Biochemist: The target is a Nudix hydrolase domain-containing protein from Clostridium gasigenes.

Target sequence: MSKVISCSLIIKDDFNNVLIIQRKVKKGQPKVWSLLNREIKGKETIEKCLEKIAKDDLKGIVFNFTPFKEFTINENAINTSYTGIIKESIILHKDIIGSKWINKRVLDEYDFAKDNKEILLEFFESIK

Starting nanobody, numbered sequentially along the chain: EVQLVESGGGLVQAGGSLRLSCVASGITGNLFHMAWYRQPPGNERDWVATIGIDRIEYADSVKGRFTVSRDNAKNTLYLQMNSLEPEDTATYYCWDRFRNIWGQGTLVTVSS

Modelled complex:
């Protein structure tokens, strides 16, 4: 039985631009872009995991959580992805050193953390 | 408040079929991360099947005989059980992994 061990959140606007972020890294490590994501801790529900992404990283509320796709991380581990929207200005967690709204046309201009580009590509391919 | 209610259990002869239903109330979205478990008399709950966003998995003991499905318009999860055997006798529960909510269970008794 495969288990959902992490959640990814695709924050989109009315034009289907997606929010990507950069987090602080140790000296000498490459800075990479990613979606907002979170490992499920303990017996935490998927719902709680998604809500904590919004609360912890954006200091706010995400609306319209909508399931998107599940992605295999390894043999028995699944990352579940959802889309959502924000209705107010966001305040990024102090560990987030950069943010950008991107579309399909500029996707290849960014270096992404492992597996994050696949999620974004699937999302942009799912819209017209 | 979100509630799950199973139904469709009963007494059936070996080789027979049953379809269980799990109806969700109080939910404003689709049923995305759902599972069926069963508890044989005097035993612990055993995993039967999982249905996620775009993923379905079955326990080896039920593969080919049981089919899980979802009707989002009715907020209902189904378990079609074919070729039933006496060892399938159990209380069957649906589980919402997204919200961590269990139904009350429905009893299935398979006679020889």
């Amino acid at each position: 039985m495969s288990k959902v061990i992490s959640c990814s959140l695709i924050i989109k606007d009315d034009f289907n631009n997606v929010l990507i972020i950069q987090r602080k890294v140790k000296k000498g490590q490459p800075k990479v872009w990613s979606l907002l994501n979170r490992e499920i801790k303990g017996k935490e529900t998927i719902e709680k995991c998604l809500e904590k992404i919004a609360k912890d990283d954006l200091k706010g509320i995400v609306f319209n959580f909508t399931p998107f796709k599940e992605f295999t991380i390894n043999e028995n581990a699944i990352n579940t992805s959802y889309t959502g929207i924000i209705k107010e200005s966001i305040i990024l967690h102090k560990d987030i050193i950069g943010s950008k709204w991107i579309n399909k046309r500029v996707l290849d201009e960014y270096d992404f953390a492992k597996d994050n580009k696949e999620i974004l590509l699937e999302f942009f391919e799912s819209i017209k | 408040e979100v509630q799950l209610v199973e139904s469709g259990g009963g007494l059936v002869q070996a080789g027979g079929s049953l379809r269980l239903s799990c109806v969700a109330s109080g939910i404003t979205g689709n049923l995305f991360h759902m599972a069926w478990y069963r508890q044989p008399p005097g035993n612990e709950r055993d995993w039967v099947a999982t249905i996620g966003i775009d993923r379905i998995e079955y326990a080896d003991s039920v593969k080919g005989r049981f089919t899980v499905s979802r009707d989002n318009a009715k907020n209902t999860l189904y378990l079609q059980m074919n070729s039933l055997e006496p060892e399938d006798t159990a209380t069957y529960y649906c589980w919402d992994r997204f919200r961590n909510i269990w139904g009350q269970g429905t009893l299935v008794t398979v006679s020889s």

Structural biologist: All structures and outcomes here are computed predictions, untested by experiment.

Biochemist: Where does D54N fall: stronger binder, weaker binder or no change?

Structural biologist: Predicted much weaker, with no reliable binding arrangement. Asp54 in the binder's CDR2 sits near the target's Glu70, so removing a like charge might seem helpful. The contacts don't explain the loss. The starting design remains the current lead.

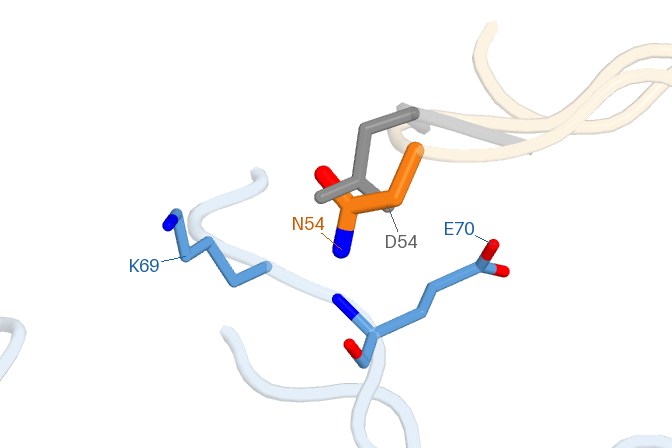
D54N overlaid on the earlier pose near target Lys69 and Glu70, with the old side chain gray, the new orange and target residues blue. Here and below, any dashes link polar atoms that lie close in one sampled model; the text counts only contacts that most of the models share.

Biochemist: What does E57D do to binding?

Structural biologist: It sharply reduces predicted binding, leaving the placement uncertain. Glu57 in CDR2 hydrogen-bonds to the side chain and backbone of the target's Ser2. Aspartate keeps the charge but is one carbon shorter, perhaps too short to reach.

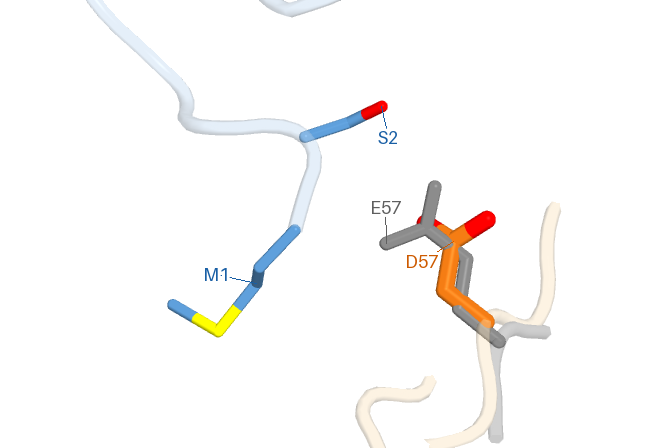
E57D beside target Met1 and Ser2.

Biochemist: Is F32P worth making?

Structural biologist: Probably, yes: a large gain is predicted, and it becomes the current lead. Both residues at this CDR1 position rest against the target's Pro67, but the binder's Asp54 and Arg55 now also pack against target Lys69 and Glu70, respectively. Proline restricts the backbone and may hold the loop in a shape that lets CDR2 settle closer.

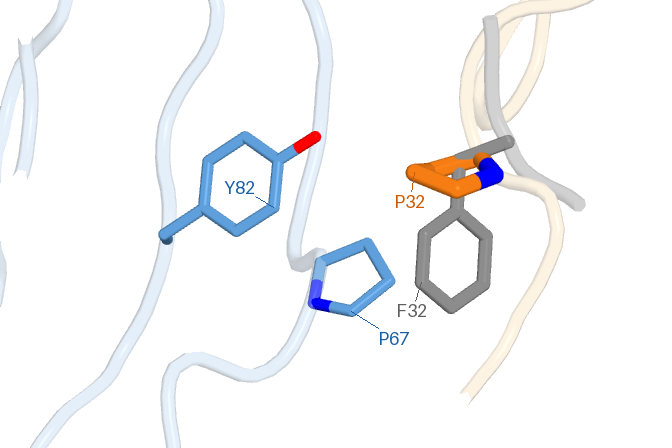
F32P beside target Pro67 and Tyr82.

Biochemist: Should we expect N30F+H33R+R97Q to improve the binder?

Structural biologist: Yes, improvement is expected, and all three carry forward. Phe30 in CDR1 meets the target's Pro67, as asparagine did. His33 contacted target Ile46 and hydrogen-bonded to Glu70; the longer, positive Arg33 forms a salt bridge with Glu70 and reaches Val4 and the Ser2 backbone. Gln97 in CDR3 keeps the contact with target Ile46 but loses arginine's bond to the Glu44 backbone.

Elsewhere, the binder's Arg55 gains hydrogen bonds to target Thr72 and the Glu70 backbone, while its Phe98 loses a backbone bond to Ile46. This variant alone can't apportion the credit.

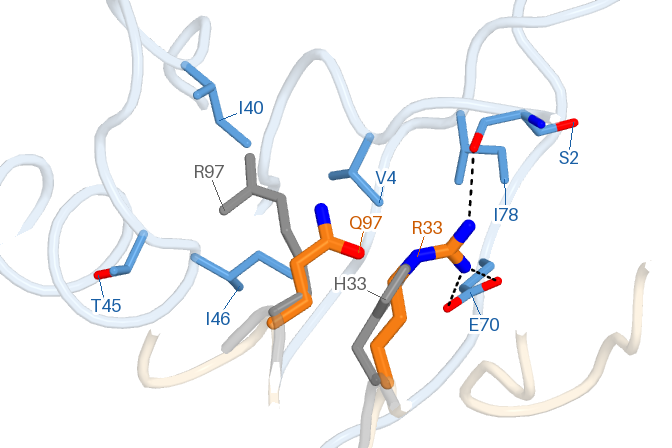
H33R+R97Q among target Ser2, Val4, Ile46 and Glu70.

Biochemist: I only want variants that improve binding. Does P32H qualify?

Structural biologist: It doesn't; predicted binding drops steeply. Histidine keeps proline's contacts with the target's Pro67 and Tyr82, even adding a hydrogen bond to Tyr82, but the binder's Phe30 comes off Pro67. Loop shape may matter more than the extra bond.

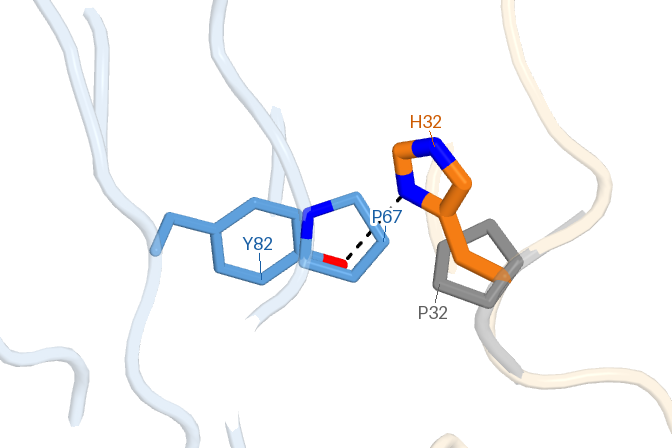
P32H beside target Pro67 and Tyr82.

Biochemist: Is F30L stronger, weaker or unchanged?

Structural biologist: Essentially unchanged in the prediction, so Phe30 stays. Leucine covers the target's Pro67 too, suggesting that this hydrophobic contact needs no aromatic ring.

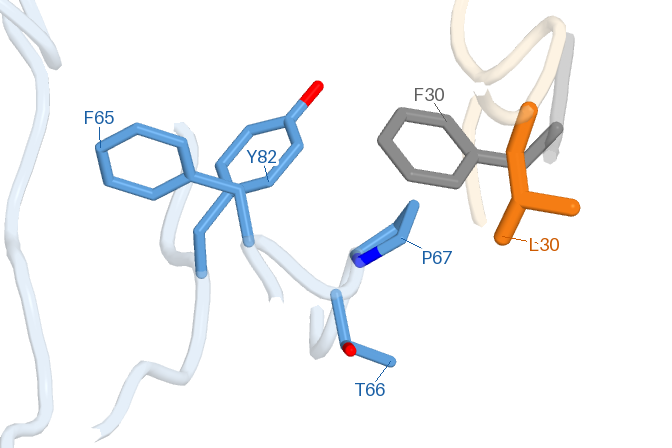
F30L near target Thr66 and Pro67.

Biochemist: What is the consequence of I53R?

Structural biologist: Greatly reduced binding is predicted, with no dependable fit. Ile53 in CDR2 lies along the target strand from Pro67 to Glu70, touches Tyr82, and makes a backbone hydrogen bond to Glu70. A long, charged side chain probably can't occupy that snug position.

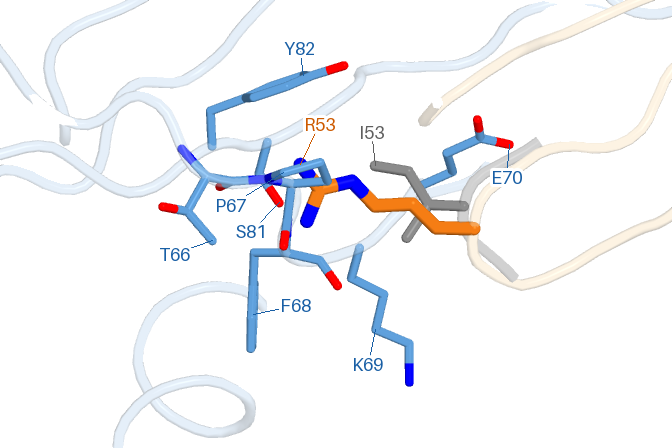
I53R overlaid on the earlier pose, near target Pro67 through Glu70 and Tyr82.

Biochemist: Would F30W be worthwhile?

Structural biologist: Not for binding; no real change is expected, and Phe30 stays. The larger ring reaches the target's Thr66 as well as Pro67, apparently without benefit.

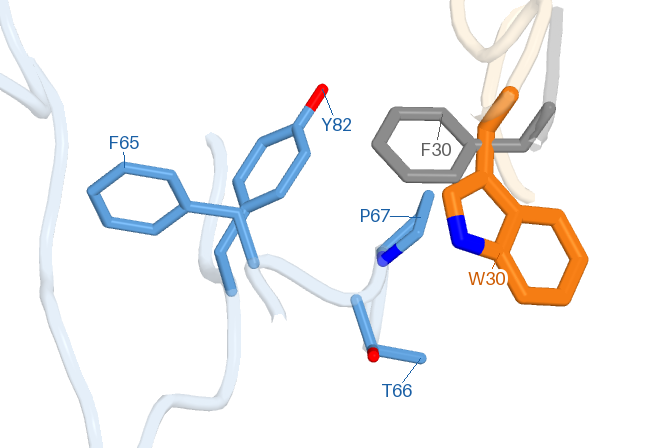
F30W near target Thr66 and Pro67.

Biochemist: Would G52P make a better binder?

Structural biologist: No, expect a large decline, with no clear docking position. Gly52 in CDR2 only grazes the target's Glu70, but it adjoins the binder's Ile53. Proline may distort the backbone that presents that residue.

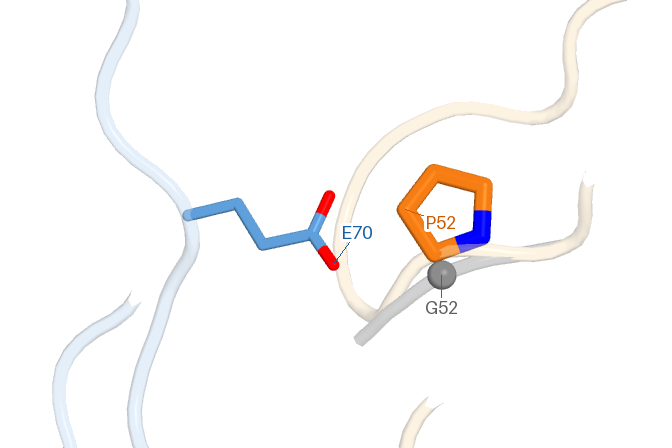
G52P overlaid on the earlier pose beside target Glu70.

Biochemist: Does R55W+E57Q+R99N qualify as an improvement?

Structural biologist: No, predicted binding falls heavily, and the complex is poorly defined. Tryptophan can't reproduce the salt bridge from Arg55 in CDR2 to the target's Glu70, and Gln57 removes the charge facing target Ser2. Arg99 in CDR3 only skims target Thr45 and Glu47. Any of the replacements could contribute.

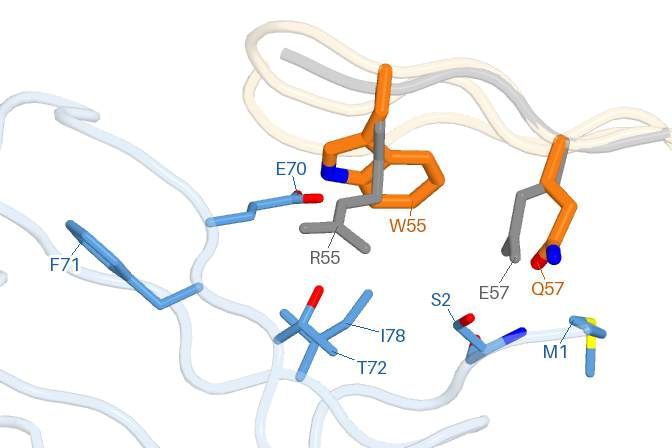
R55W+E57Q overlaid on the earlier pose near target Ser2, Glu70, Thr72 and Ile78.

Biochemist: How would you classify D54Y?

Structural biologist: As a much weaker binder in the model, with no trustworthy orientation. In the current lead, Asp54 contacts the target's Lys69 and hydrogen-bonds to the Glu70 backbone. Since asparagine also fares badly, the negative charge may matter, perhaps through attraction to Lys69.

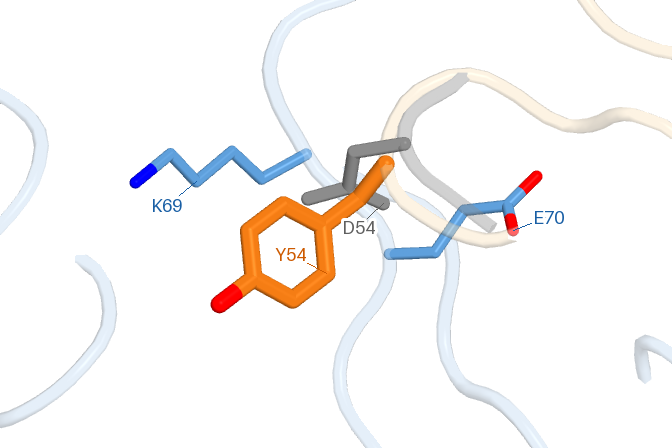
D54Y beside target Lys69 and Glu70.

Biochemist: How does R33S affect binding?

Structural biologist: Predicted binding is greatly reduced. Serine is too short and uncharged to replace the salt bridge with the target's Glu70, and it loses Ser2 and Val4. The binder's Arg55 also loses its bonds to Thr72 and the Glu70 backbone, and its Phe98 leaves target Leu50. Arg33 seems to support the wider interface.

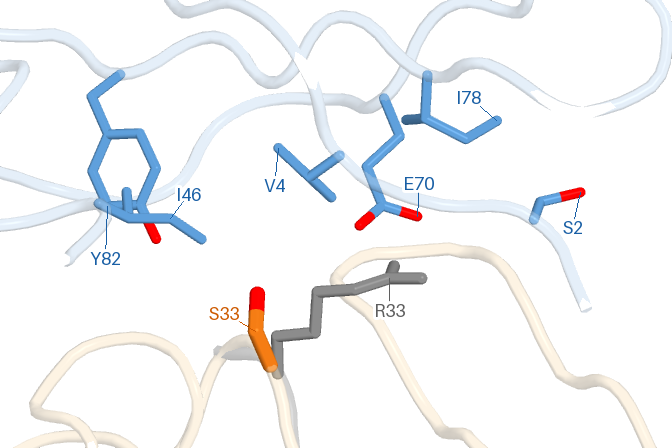
R33S among target Ser2, Val4, Ile46 and Glu70.

Biochemist: Is P32F+R33H+Q97G worth trying?

Structural biologist: Probably not; a large fall is predicted. Phe32 keeps the target's Pro67 and Tyr82, but His33 trades arginine's contacts for packing against target Ile46, which Gly97 now scarcely reaches. The binder's Asp54 and Arg55 both lose their bonds to the Glu70 backbone. No single replacement can be blamed.

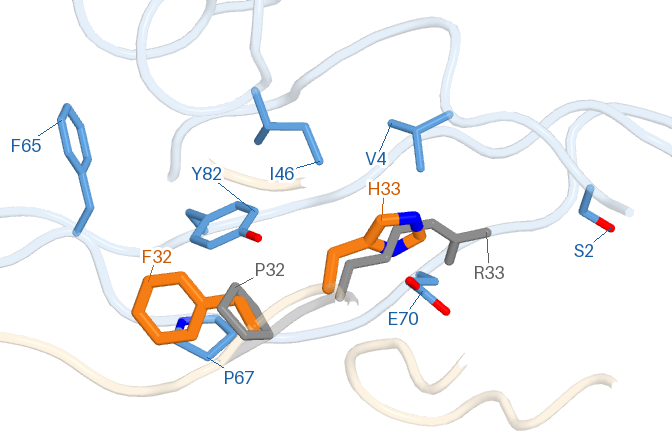
P32F+R33H near target Ile46, Pro67, Glu70 and Tyr82.

Biochemist: Should we expect a gain from R99H?

Structural biologist: No, a steep decline is expected. Both residues only brush the target's Thr45 and Glu47, though the binder's Ile53 loses contact with target Tyr82. Arginine's charge might complement Glu47 at a distance, but the contacts leave so large an effect unexplained.

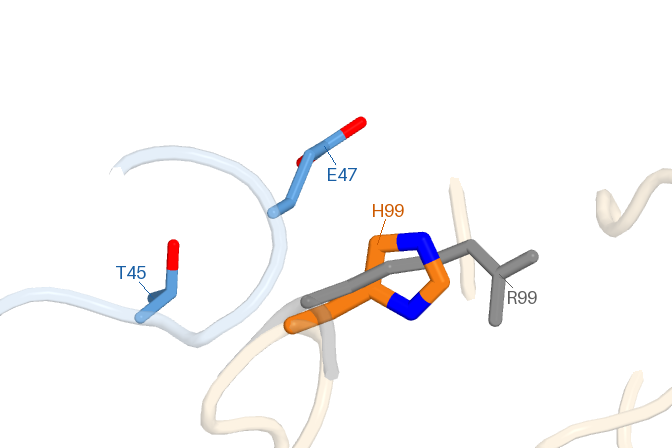
R99H beside target Thr45 and Glu47.

Biochemist: Does P32K+R33L+T50N make the cut?

Structural biologist: It doesn't; modelled binding drops sharply, with no convincing complex. Lys32 gives up proline's rigidity, and Leu33 can't form a salt bridge with the target's Glu70. Thr50 in CDR2 has only marginal contact with target Met1. Their separate effects are unresolved.

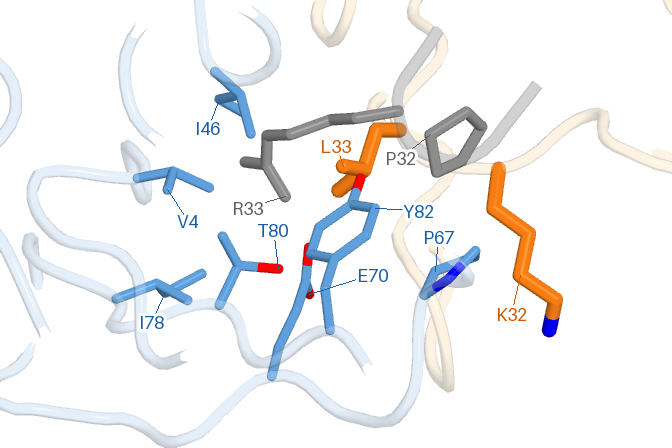
P32K+R33L near target Val4, Pro67, Glu70 and Tyr82.

Biochemist: Stronger, weaker or the same for N100G?

Structural biologist: Predicted stronger, and it becomes the current lead. Asparagine and glycine at this CDR3 position both make only glancing contact with the target's Thr45, so contacts don't explain the gain. Glycine may allow a more comfortable backbone turn.

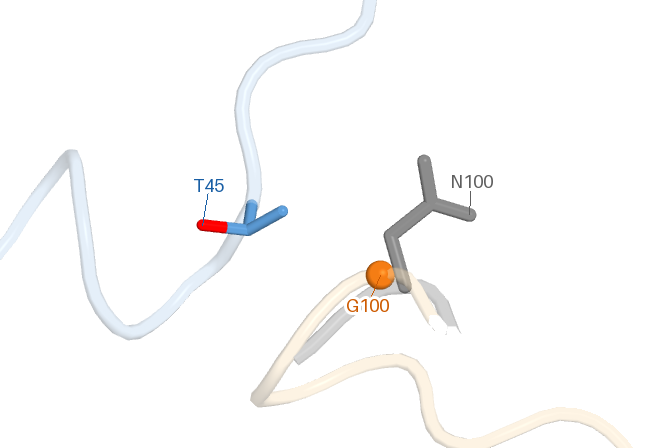
N100G beside target Thr45.

Biochemist: What follows from G100P?

Structural biologist: Much poorer predicted binding, without a well-defined placement. Gly100 hardly meets the target's Thr45, so the likelier cause is conformational: proline forbids many backbone angles that glycine allows.

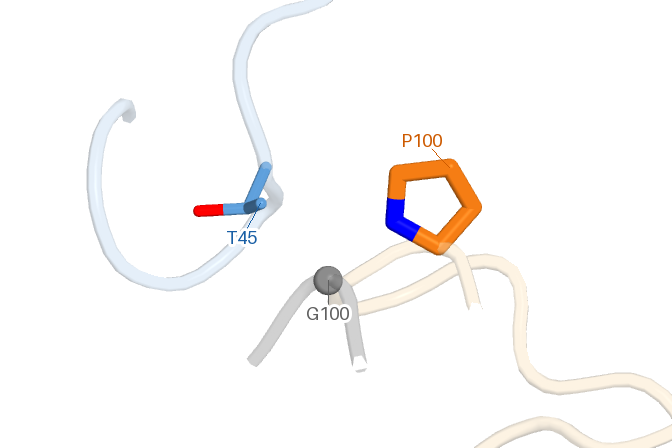
G100P beside target Thr45.

Biochemist: Is there a case for F98S?

Structural biologist: Probably not; binding is predicted to fall substantially. Phe98 in CDR3 nestles against the target's helical Ile46, Glu47 and Leu50, plus Tyr82. Serine keeps only the backbone bond to Glu47. The binder's Pro32 and Ile53 also lose Tyr82, and its Phe30 loses target Thr66. A new salt bridge from the binder's Arg99 to Glu47 apparently can't compensate for the missing hydrophobic anchor.

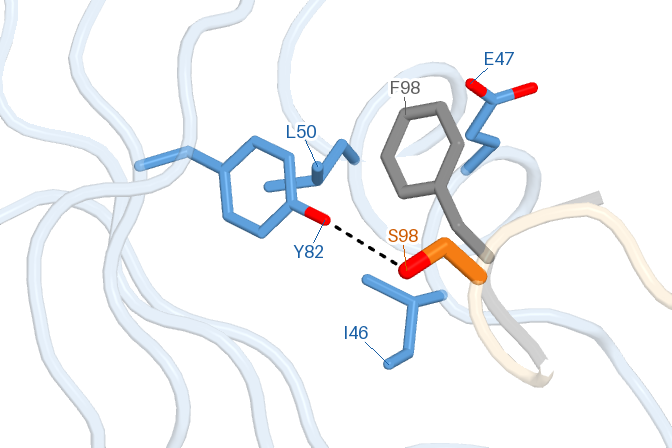
F98S among target Ile46, Glu47, Leu50 and Tyr82.

Biochemist: Would P32F+R33H+G100D improve the binder?

Structural biologist: No, expect a large decline. Phe32 retains the target's Pro67 and Tyr82, and Asp100 stays peripheral to Thr45. His33 hydrogen-bonds to target Glu70, Thr80 and Tyr82, but the salt bridge is gone. The binder's Phe30 also loses Thr66, and its Arg55 loses the Glu70 backbone bond. The new bonds don't rescue the combination.

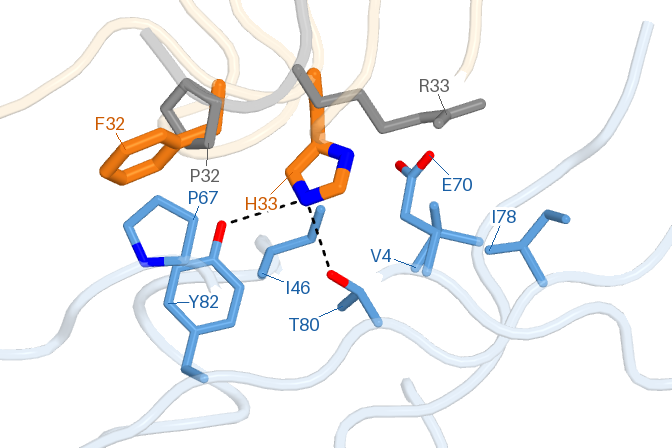
P32F+R33H near target Pro67, Glu70, Thr80 and Tyr82.

Biochemist: Which design comes out best?

Structural biologist: The one carrying N30F+F32P+H33R+R97Q+N100G. It is predicted to bind far better than the start, with a confidently modelled interface.

Final sequence: EVQLVESGGGLVQAGGSLRLSCVASGITGFLPRMAWYRQPPGNERDWVATIGIDRIEYADSVKGRFTVSRDNAKNTLYLQMNSLEPEDTATYYCWDQFRGIWGQGTLVTVSS

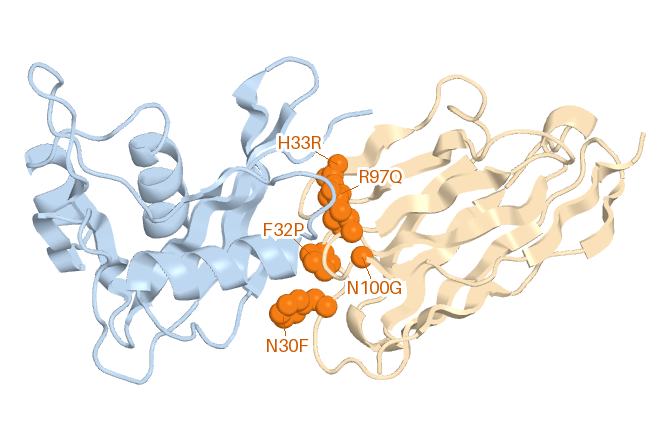
The final complex, with the target pale blue, the binder pale orange and side chains differing from the start as orange spheres.

Biochemist: What does this target want from a binder?

Structural biologist: The predictions favor two hydrophobic anchors: the binder's Phe98 against target Ile46, Leu50 and Tyr82, and its Ile53 along the strand from Pro67 to Glu70. They favor positive side chains around the target's Glu70, supplied by Arg33 and Arg55, although Arg55 is never replaced alone. The binder's Asp54 is preferred despite the nearby like charge, its Glu57 apparently needs its full length to reach target Ser2, and its Arg99 matters despite little contact.

Backbone shape seems important too, with proline favored at binder position 32 and glycine at 52 and 100. Position 30 accepts phenylalanine, leucine or tryptophan. The predictions argue against shrinking Arg33 or Phe98, putting arginine at 53 or proline at 52 or 100, and assuming that an extra hydrogen bond makes a better design.